The target is the molybdate/tungstate import ATP-binding protein WtpC, and the starting design is a 119-residue nanobody.

Target sequence: MLRVENVTHRYQVGEVVVEALRDVNLEVRKSEFFTIIGPSGCGKSTLLNIIAGLIRPTAGRVFVNGTEVTRPLPGMMAYVFQQPLLLPWRTVLDNVAFGLEMMGVEKRERIKRAKEMLQLVGLQGFEKMYPSELSGGMQQRVSIARALAVNPSILLMDEPFGALDEQTRLQLGIELTKIWMLTKKTIVFVTHSLSEAALLSDRIAVMCARPGRVIDVLEVDADRPRDPESPEVQRVRSRLWDLLRNAAKVTA

Starting design: QVQLVESGGGLVQAGGSLRLSCAASGSSISDAIMGWYRQAPGKQRELVATILSLGTAFYADSVKGRFTISRDNAKNTVYLQMNSLKPEDTAVYYCRHDRMSPQGSTYYWGQGTQVTVSS

A model of the two together, with the target as the first chain:
Amino acid sequence: MLRVENVTHRYQVGEVVVEALRDVNLEVRKSEFFTIIGPSGCGKSTLLNIIAGLIRPTAGRVFVNGTEVTRPLPGMMAYVFQQPLLLPWRTVLDNVAFGLEMMGVEKRERIKRAKEMLQLVGLQGFEKMYPSELSGGMQQRVSIARALAVNPSILLMDEPFGALDEQTRLQLGIELTKIWMLTKKTIVFVTHSLSEAALLSDRIAVMCARPGRVIDVLEVDADRPRDPESPEVQRVRSRLWDLLRNAAKVTA
Amino acid sequence: QVQLVESGGGLVQAGGSLRLSCAASGSSISDAIMGWYRQAPGKQRELVATILSLGTAFYADSVKGRFTISRDNAKNTVYLQMNSLKPEDTAVYYCRHDRMSPQGSTYYWGQGTQVTVSS
């Protein structure tokens, strides 16, 4: 489905050249929940933006279904940001339908799809509300529904729960598992949370920083739905902890 | 309290077709997410297809292009049309009813219907 091939990326920050990513190689399978985890500043968001075609890498290539990504590919990917970025003058329903509207989908069909995506994220009945009337967690559910409404081949999620309190993060993680189980969307999920990675993922790419690079890819064999407190999930968390701690001890 | 009764299973030769039905009682399916799952001997139950309240469907890759899920809300029934059947499709097929809300989700399983595909 997705192939990241020898991706390197450098930024100029003042007089300093920063190597954000070095020789990153990843493969994401169809219908896979794939997570990228690493410390702050390891280039996770840069990598996700390169995958999305929002940034052209200094070297290397990205392919989706065999097509090289050199710019955003309309209808191929949808992006869920840490901030929901809802249009405050539009209803919940109209926010979810926004992408379909821009693609020229007729009103009856886009409203039907938007209602169904709201059902999927547990917001059936909230169609006429405005973003200001929603909790942060509910706003993020709307953002997820909006991304799903355009029926992307790959759903990209950049720390989508990072602005939320611990209880809400856990609840949305459990709900995201249910959404994935019902739809089997290919997901690339970026987080710094060991708990989210262990709860949600089929496979987890562990990155270290300076420069950002992949140090291991861990497979998660625990069946869904998962209990955050189960021995299986806790074992994955412990393994991730060990990998990240050992990576930090081996500084470049 | 939702009850789900599957029917339409049986023995069929490879390449053949079957149509499964899931009749719901105790609650309308019109606001529900409906689905079909299957469990082969010694394997875990896996998703086959999901259908949302207004007809949008999702399929497992292993059945895409061969199976079609549909719903008839007036008859409170969900269907799975299975074409080009393969021996690896042999399993007990279960109907599932999901309702999602901000407070959480509720779900119900049917009893299952056996599908056996002979080579």

Numbering runs sequentially along each chain, without an antibody scheme. Every structure and binding outcome here is computed from a model of the interface, not measured.

The nanobody sits mainly against two helical stretches of the target. Its CDR2 lies along target K112, E116 and Q119, making several backbone hydrogen bonds, while I33 in CDR1 packs against target Q119, L120 and L182. CDR3 reaches target F126, Q171 and K178, and the framework meets target K30, L182, K184 and D223.

## Mutant 1: F58D

Does F58D, in CDR2, outperform the starting design at binding?

Prediction: No, they perform alike. The phenylalanine rests on target T183, which the shorter, charged aspartate hardly reaches. Hydrogen bonds from binder T50, L54 and G55 also disappear, and the contacts do not explain why these losses cost so little. The starting design remains the running best.

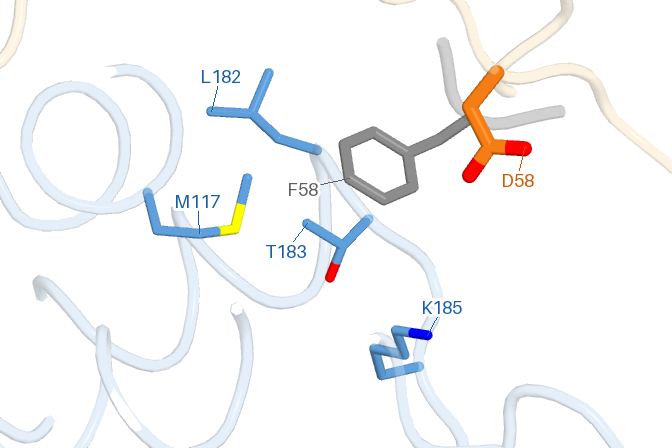
F58D near target L182 and T183, with the old side chain gray, the new one orange and target residues blue. These views use one predicted model apiece and draw its polar contacts as dashes; only those that persist from model to model count as bonds in the text.

## Mutant 2: S53E

Is S53E, also in CDR2, predicted to bind more strongly?

Prediction: No, it appears comparable and is not kept. Glutamate retains the backbone hydrogen bond to target Q119, trading serine's side-chain bond for packing there and a bond to target Q124. Binder D31 also bonds to Q124, but binder M100 leaves target L182, so gains and losses may cancel.

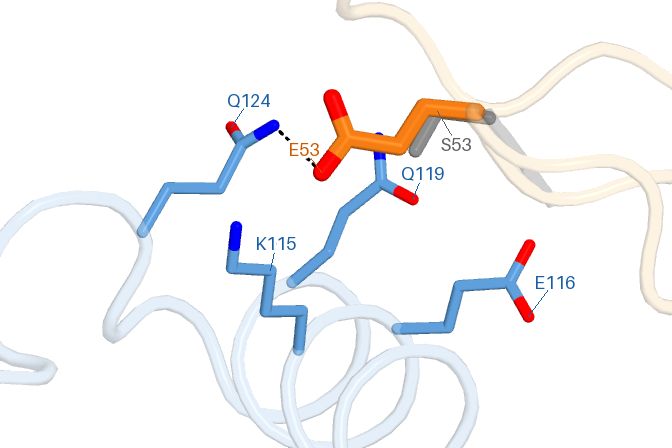
S53E with target Q119 and Q124.

## Mutant 3: L52N

Would one anticipate L52N, in CDR2, to bind less well than the running best?

Prediction: Yes, much weaker binding is anticipated. Leucine packs against target E116, near M117 and L120, whereas with asparagine the model cannot place the binder reliably. A polar amide is probably a poor replacement for that hydrocarbon surface. L52 stays.

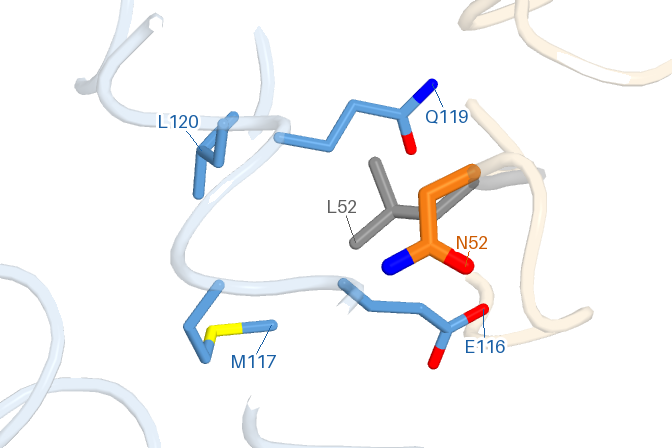
L52N overlaid on the earlier pose, with target E116, M117 and L120.

## Mutant 4: D98V

Does D98V, in CDR3, outperform the running best at binding?

Prediction: Yes, it outperforms and becomes the running best. Both residues only graze target L182, and binder M100 loses its packing there, so the contacts offer no explanation. Removing a charge beside a hydrophobic residue may help.

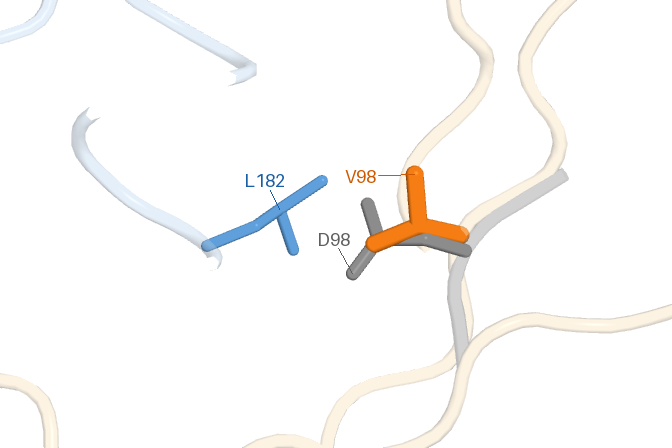
D98V with target L182.

## Mutant 5: F58Y

Is F58Y predicted to bind the target more strongly?

Prediction: No, it appears comparable and is set aside. Either ring lies against target T183, and tyrosine's hydroxyl adds no hydrogen bond to the target.

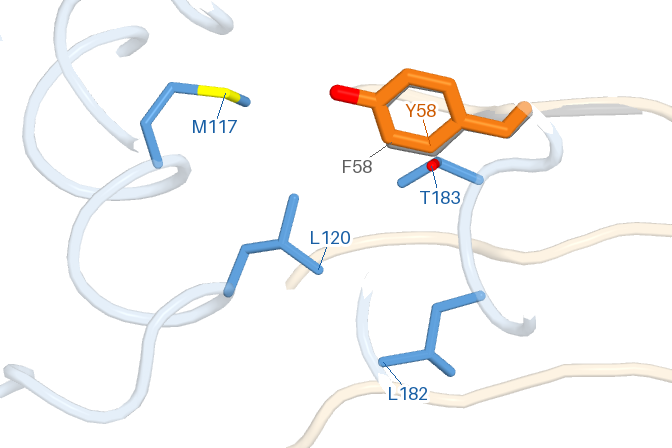
F58Y with target L182 and T183.

## Mutant 6: S53M

Would one anticipate S53M to bind less well than the running best?

Prediction: No; one would anticipate better binding. Methionine gives up serine's side-chain hydrogen bond to target Q119, keeps the backbone one, and spreads across target K115, E116 and Q119. These polar residues have hydrocarbon stems, which plausibly suit a flexible, nonpolar partner. The running best is now S53M/D98V.

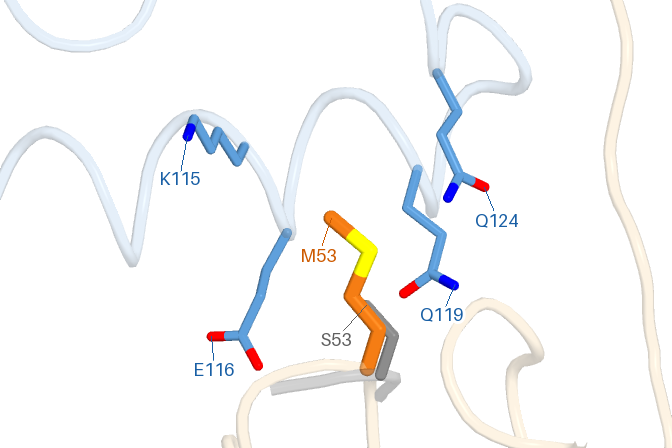
S53M with target K115, E116 and Q119.

## Mutant 7: S101T

Does S101T, in CDR3, outperform the running best at binding?

Prediction: No, they perform alike. Serine and threonine both just brush target G122 and R141, so the extra methyl seems to have little to do. Binder S105 loses its packing against target K178. S101 stays.

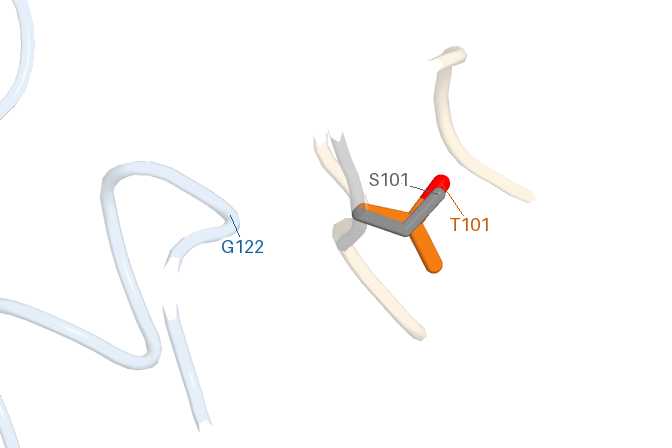
S101T with target G122.

## Mutant 8: D31N

Is D31N, in CDR1, predicted to bind more strongly?

Prediction: No, it appears comparable. The backbone bond to target Q119 survives, and the new amide packs against and hydrogen-bonds to target Q124. Such a bond may merely replace one to water. D31 stays.

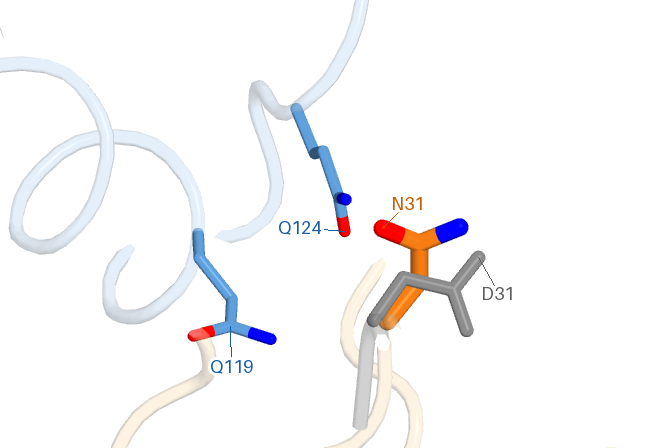
D31N with target Q119 and Q124.

## Mutant 9: F58Y/S101T/Y107G

Would one anticipate F58Y/S101T/Y107G to bind less well than the running best?

Prediction: No, comparable binding is anticipated. Y58 keeps a ring on target T183, and T101 gains a backbone hydrogen bond to target R141. In CDR3, glycine gives up Y107's packing against target K178, a contact that seems dispensable in this combination. The running best is unchanged.

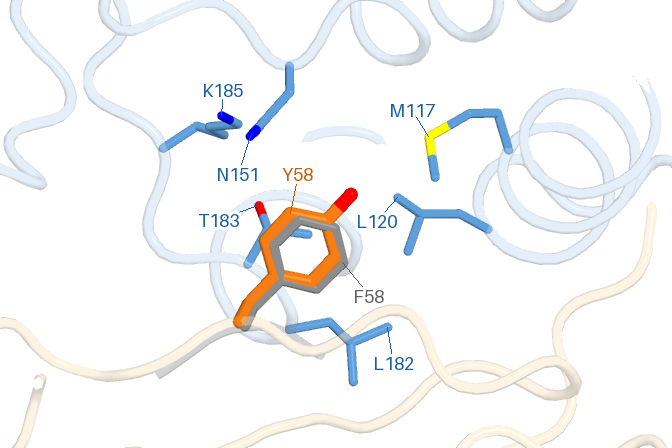
F58Y with target L182, T183 and K185.

## Mutant 10: M53Y/S101T/S105Y

Does M53Y/S101T/S105Y outperform the running best at binding?

Prediction: No, it underperforms badly and is dropped. Where M53 covered target K115, E116 and Q119, and S105 in CDR3 met target K178, there are now bulky rings, and no dependable pose emerges. S101T is tolerated alone, so suspicion falls on the tyrosines, though neither is isolated.

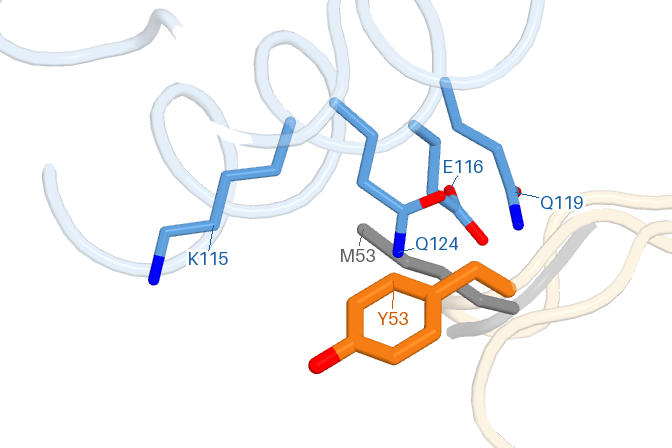
M53Y overlaid on the earlier pose, with target K115, E116 and Q119.

## Mutant 11: T50Y/M53Y/L54D

Is T50Y/M53Y/L54D, all in CDR2, predicted to bind more strongly?

Prediction: No, it appears to bind far more weakly, and its placement is uncertain. In the running best, T50 packs against target L182 and bonds to its backbone, while L54 rests on target K112 and E116. Tyrosine may crowd the first site, and aspartate may repel E116. M53Y recurs from mutant 10, but the blame cannot be divided. None is kept.

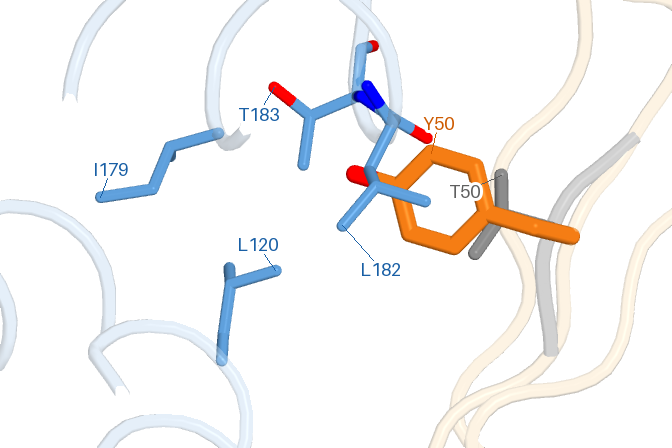
T50Y overlaid on the earlier pose, with target L120, I179 and L182.

## Mutant 12: M53K/F58Y/Y107G

Would one anticipate M53K/F58Y/Y107G to bind less well than the running best?

Prediction: No; one would anticipate better binding, and all three substitutions join the running best. Lysine keeps methionine's contacts with target K115 and Q119, leaves E116, and adds packing and a hydrogen bond at target Q124. Y58 stays on target T183, now joined by binder L47, while G107 gives up target K178. Mutant 9 shares two substitutions without gaining, which points toward lysine's long stem and polar tip, but M53K is never tested alone.

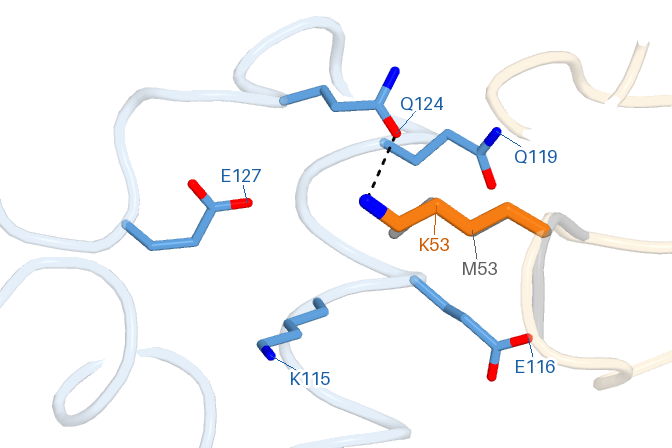
M53K with target K115, Q119 and Q124.

## Mutant 13: S101R

Does S101R outperform the running best at binding?

Prediction: No, they perform alike. Despite its length and charge, arginine only skims target G122 and R141, as serine does, suggesting a side chain largely outside the interface. Binder L47 slips off target T183. S101 stays.

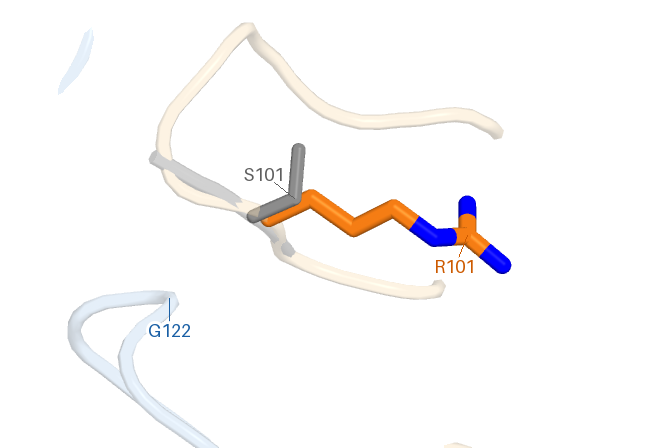
S101R with target G122.

## Mutant 14: Y58N

Is Y58N predicted to bind the target more strongly?

Prediction: No, it appears to bind more weakly. Asparagine swaps ring packing on target T183 for a hydrogen bond to its backbone. Binder S101 gains a backbone bond to target R141, but L47 loses target T183 and K53 loses target K115. Lost packing may be the cost, although F58D was tolerated in the starting design, so any need for a ring seems to depend on context. Y58 stays.

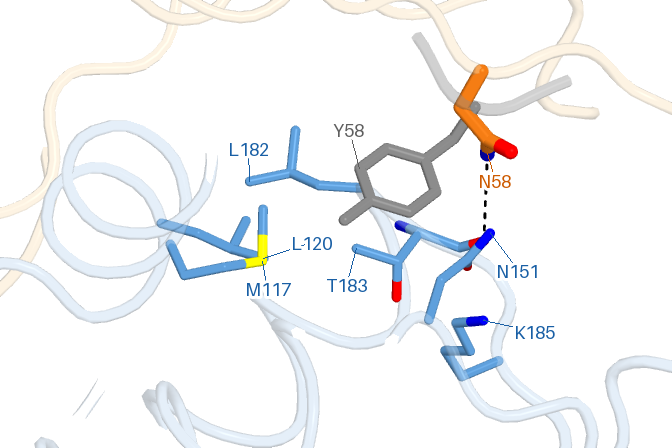
Y58N with target L182, T183 and K185.

## Mutant 15: L52N/S101H/Q103N

Would one anticipate L52N/S101H/Q103N to bind less well than the running best?

Prediction: Yes, far weaker binding is anticipated, with no trustworthy pose. In CDR3, S101 has only marginal contact with target G122 and R141, as does Q103 with target Q171. L52N removes the leucine from target E116 and causes a similar collapse alone, making it the likely cause. The running best holds.

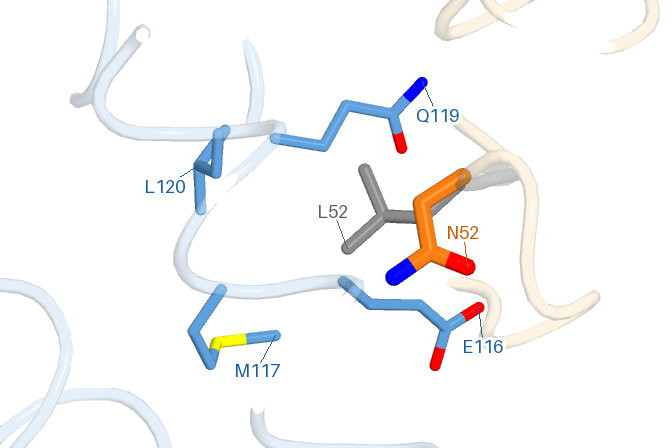
L52N overlaid on the earlier pose, with target E116, Q119 and L120.

## Mutant 16: L52Q

Does L52Q outperform the running best at binding?

Prediction: No, it underperforms by a wide margin. Leucine's packing against target E116 gives way to a complex the model cannot settle. Glutamine is longer than asparagine yet fares similarly, suggesting that the site needs leucine's nonpolar character or branched shape. L52 stays.

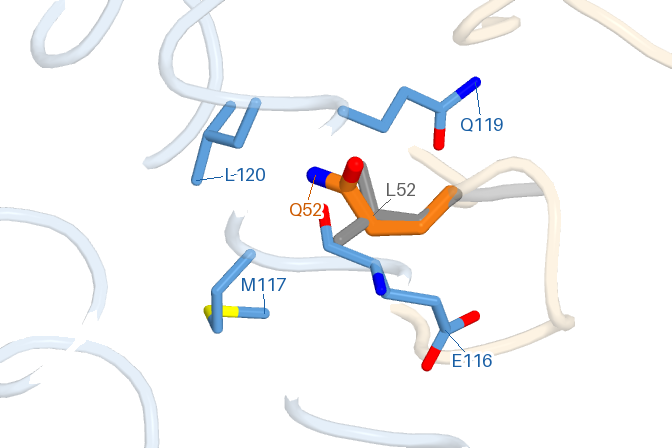
L52Q overlaid on the earlier pose, with target E116, M117 and L120.

## What the target wants

The overall best is mutant 12, which carries S53K/F58Y/D98V/Y107G relative to the start. It is predicted to bind far better than the starting design, with a confidently modelled interface.

Final design: QVQLVESGGGLVQAGGSLRLSCAASGSSISDAIMGWYRQAPGKQRELVATILKLGTAYYADSVKGRFTISRDNAKNTVYLQMNSLKPEDTAVYYCRHVRMSPQGSTGYWGQGTQVTVSS

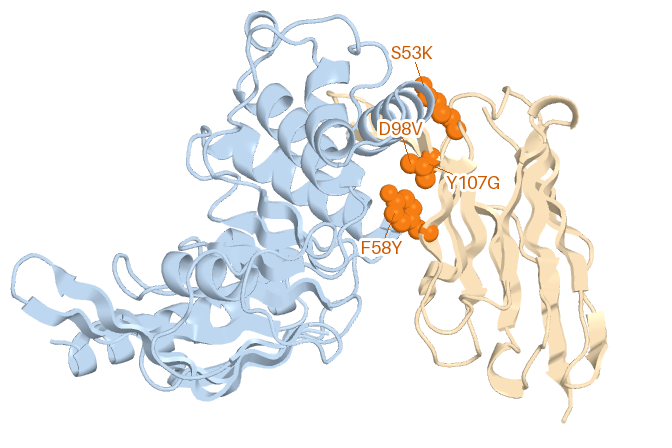
The final complex, with the target pale blue, the binder pale orange and side chains that differ from the start as orange spheres.

The predictions favor a CDR2 fitted closely along target K112 to Q119, with backbone hydrogen bonds from binder positions 53 to 56. They favor leucine at 52 and a long, flexible residue at 53, either methionine or, in the final combination, lysine reaching target Q124. Around target L182, they favor valine over aspartate at binder position 98, packing alongside I33 and T50 in the final model. A ring at 58 suits target T183, at least in the later design.

Binder position 101 tolerates serine, threonine or arginine, and added hydrogen bonds at 31 or 58 bring no predicted gain. Above all, the predictions advise against polar amides at 52. They also disfavor the combinations placing tyrosine at 53 along with tyrosine at 105, or with tyrosine at 50 and aspartate at 54.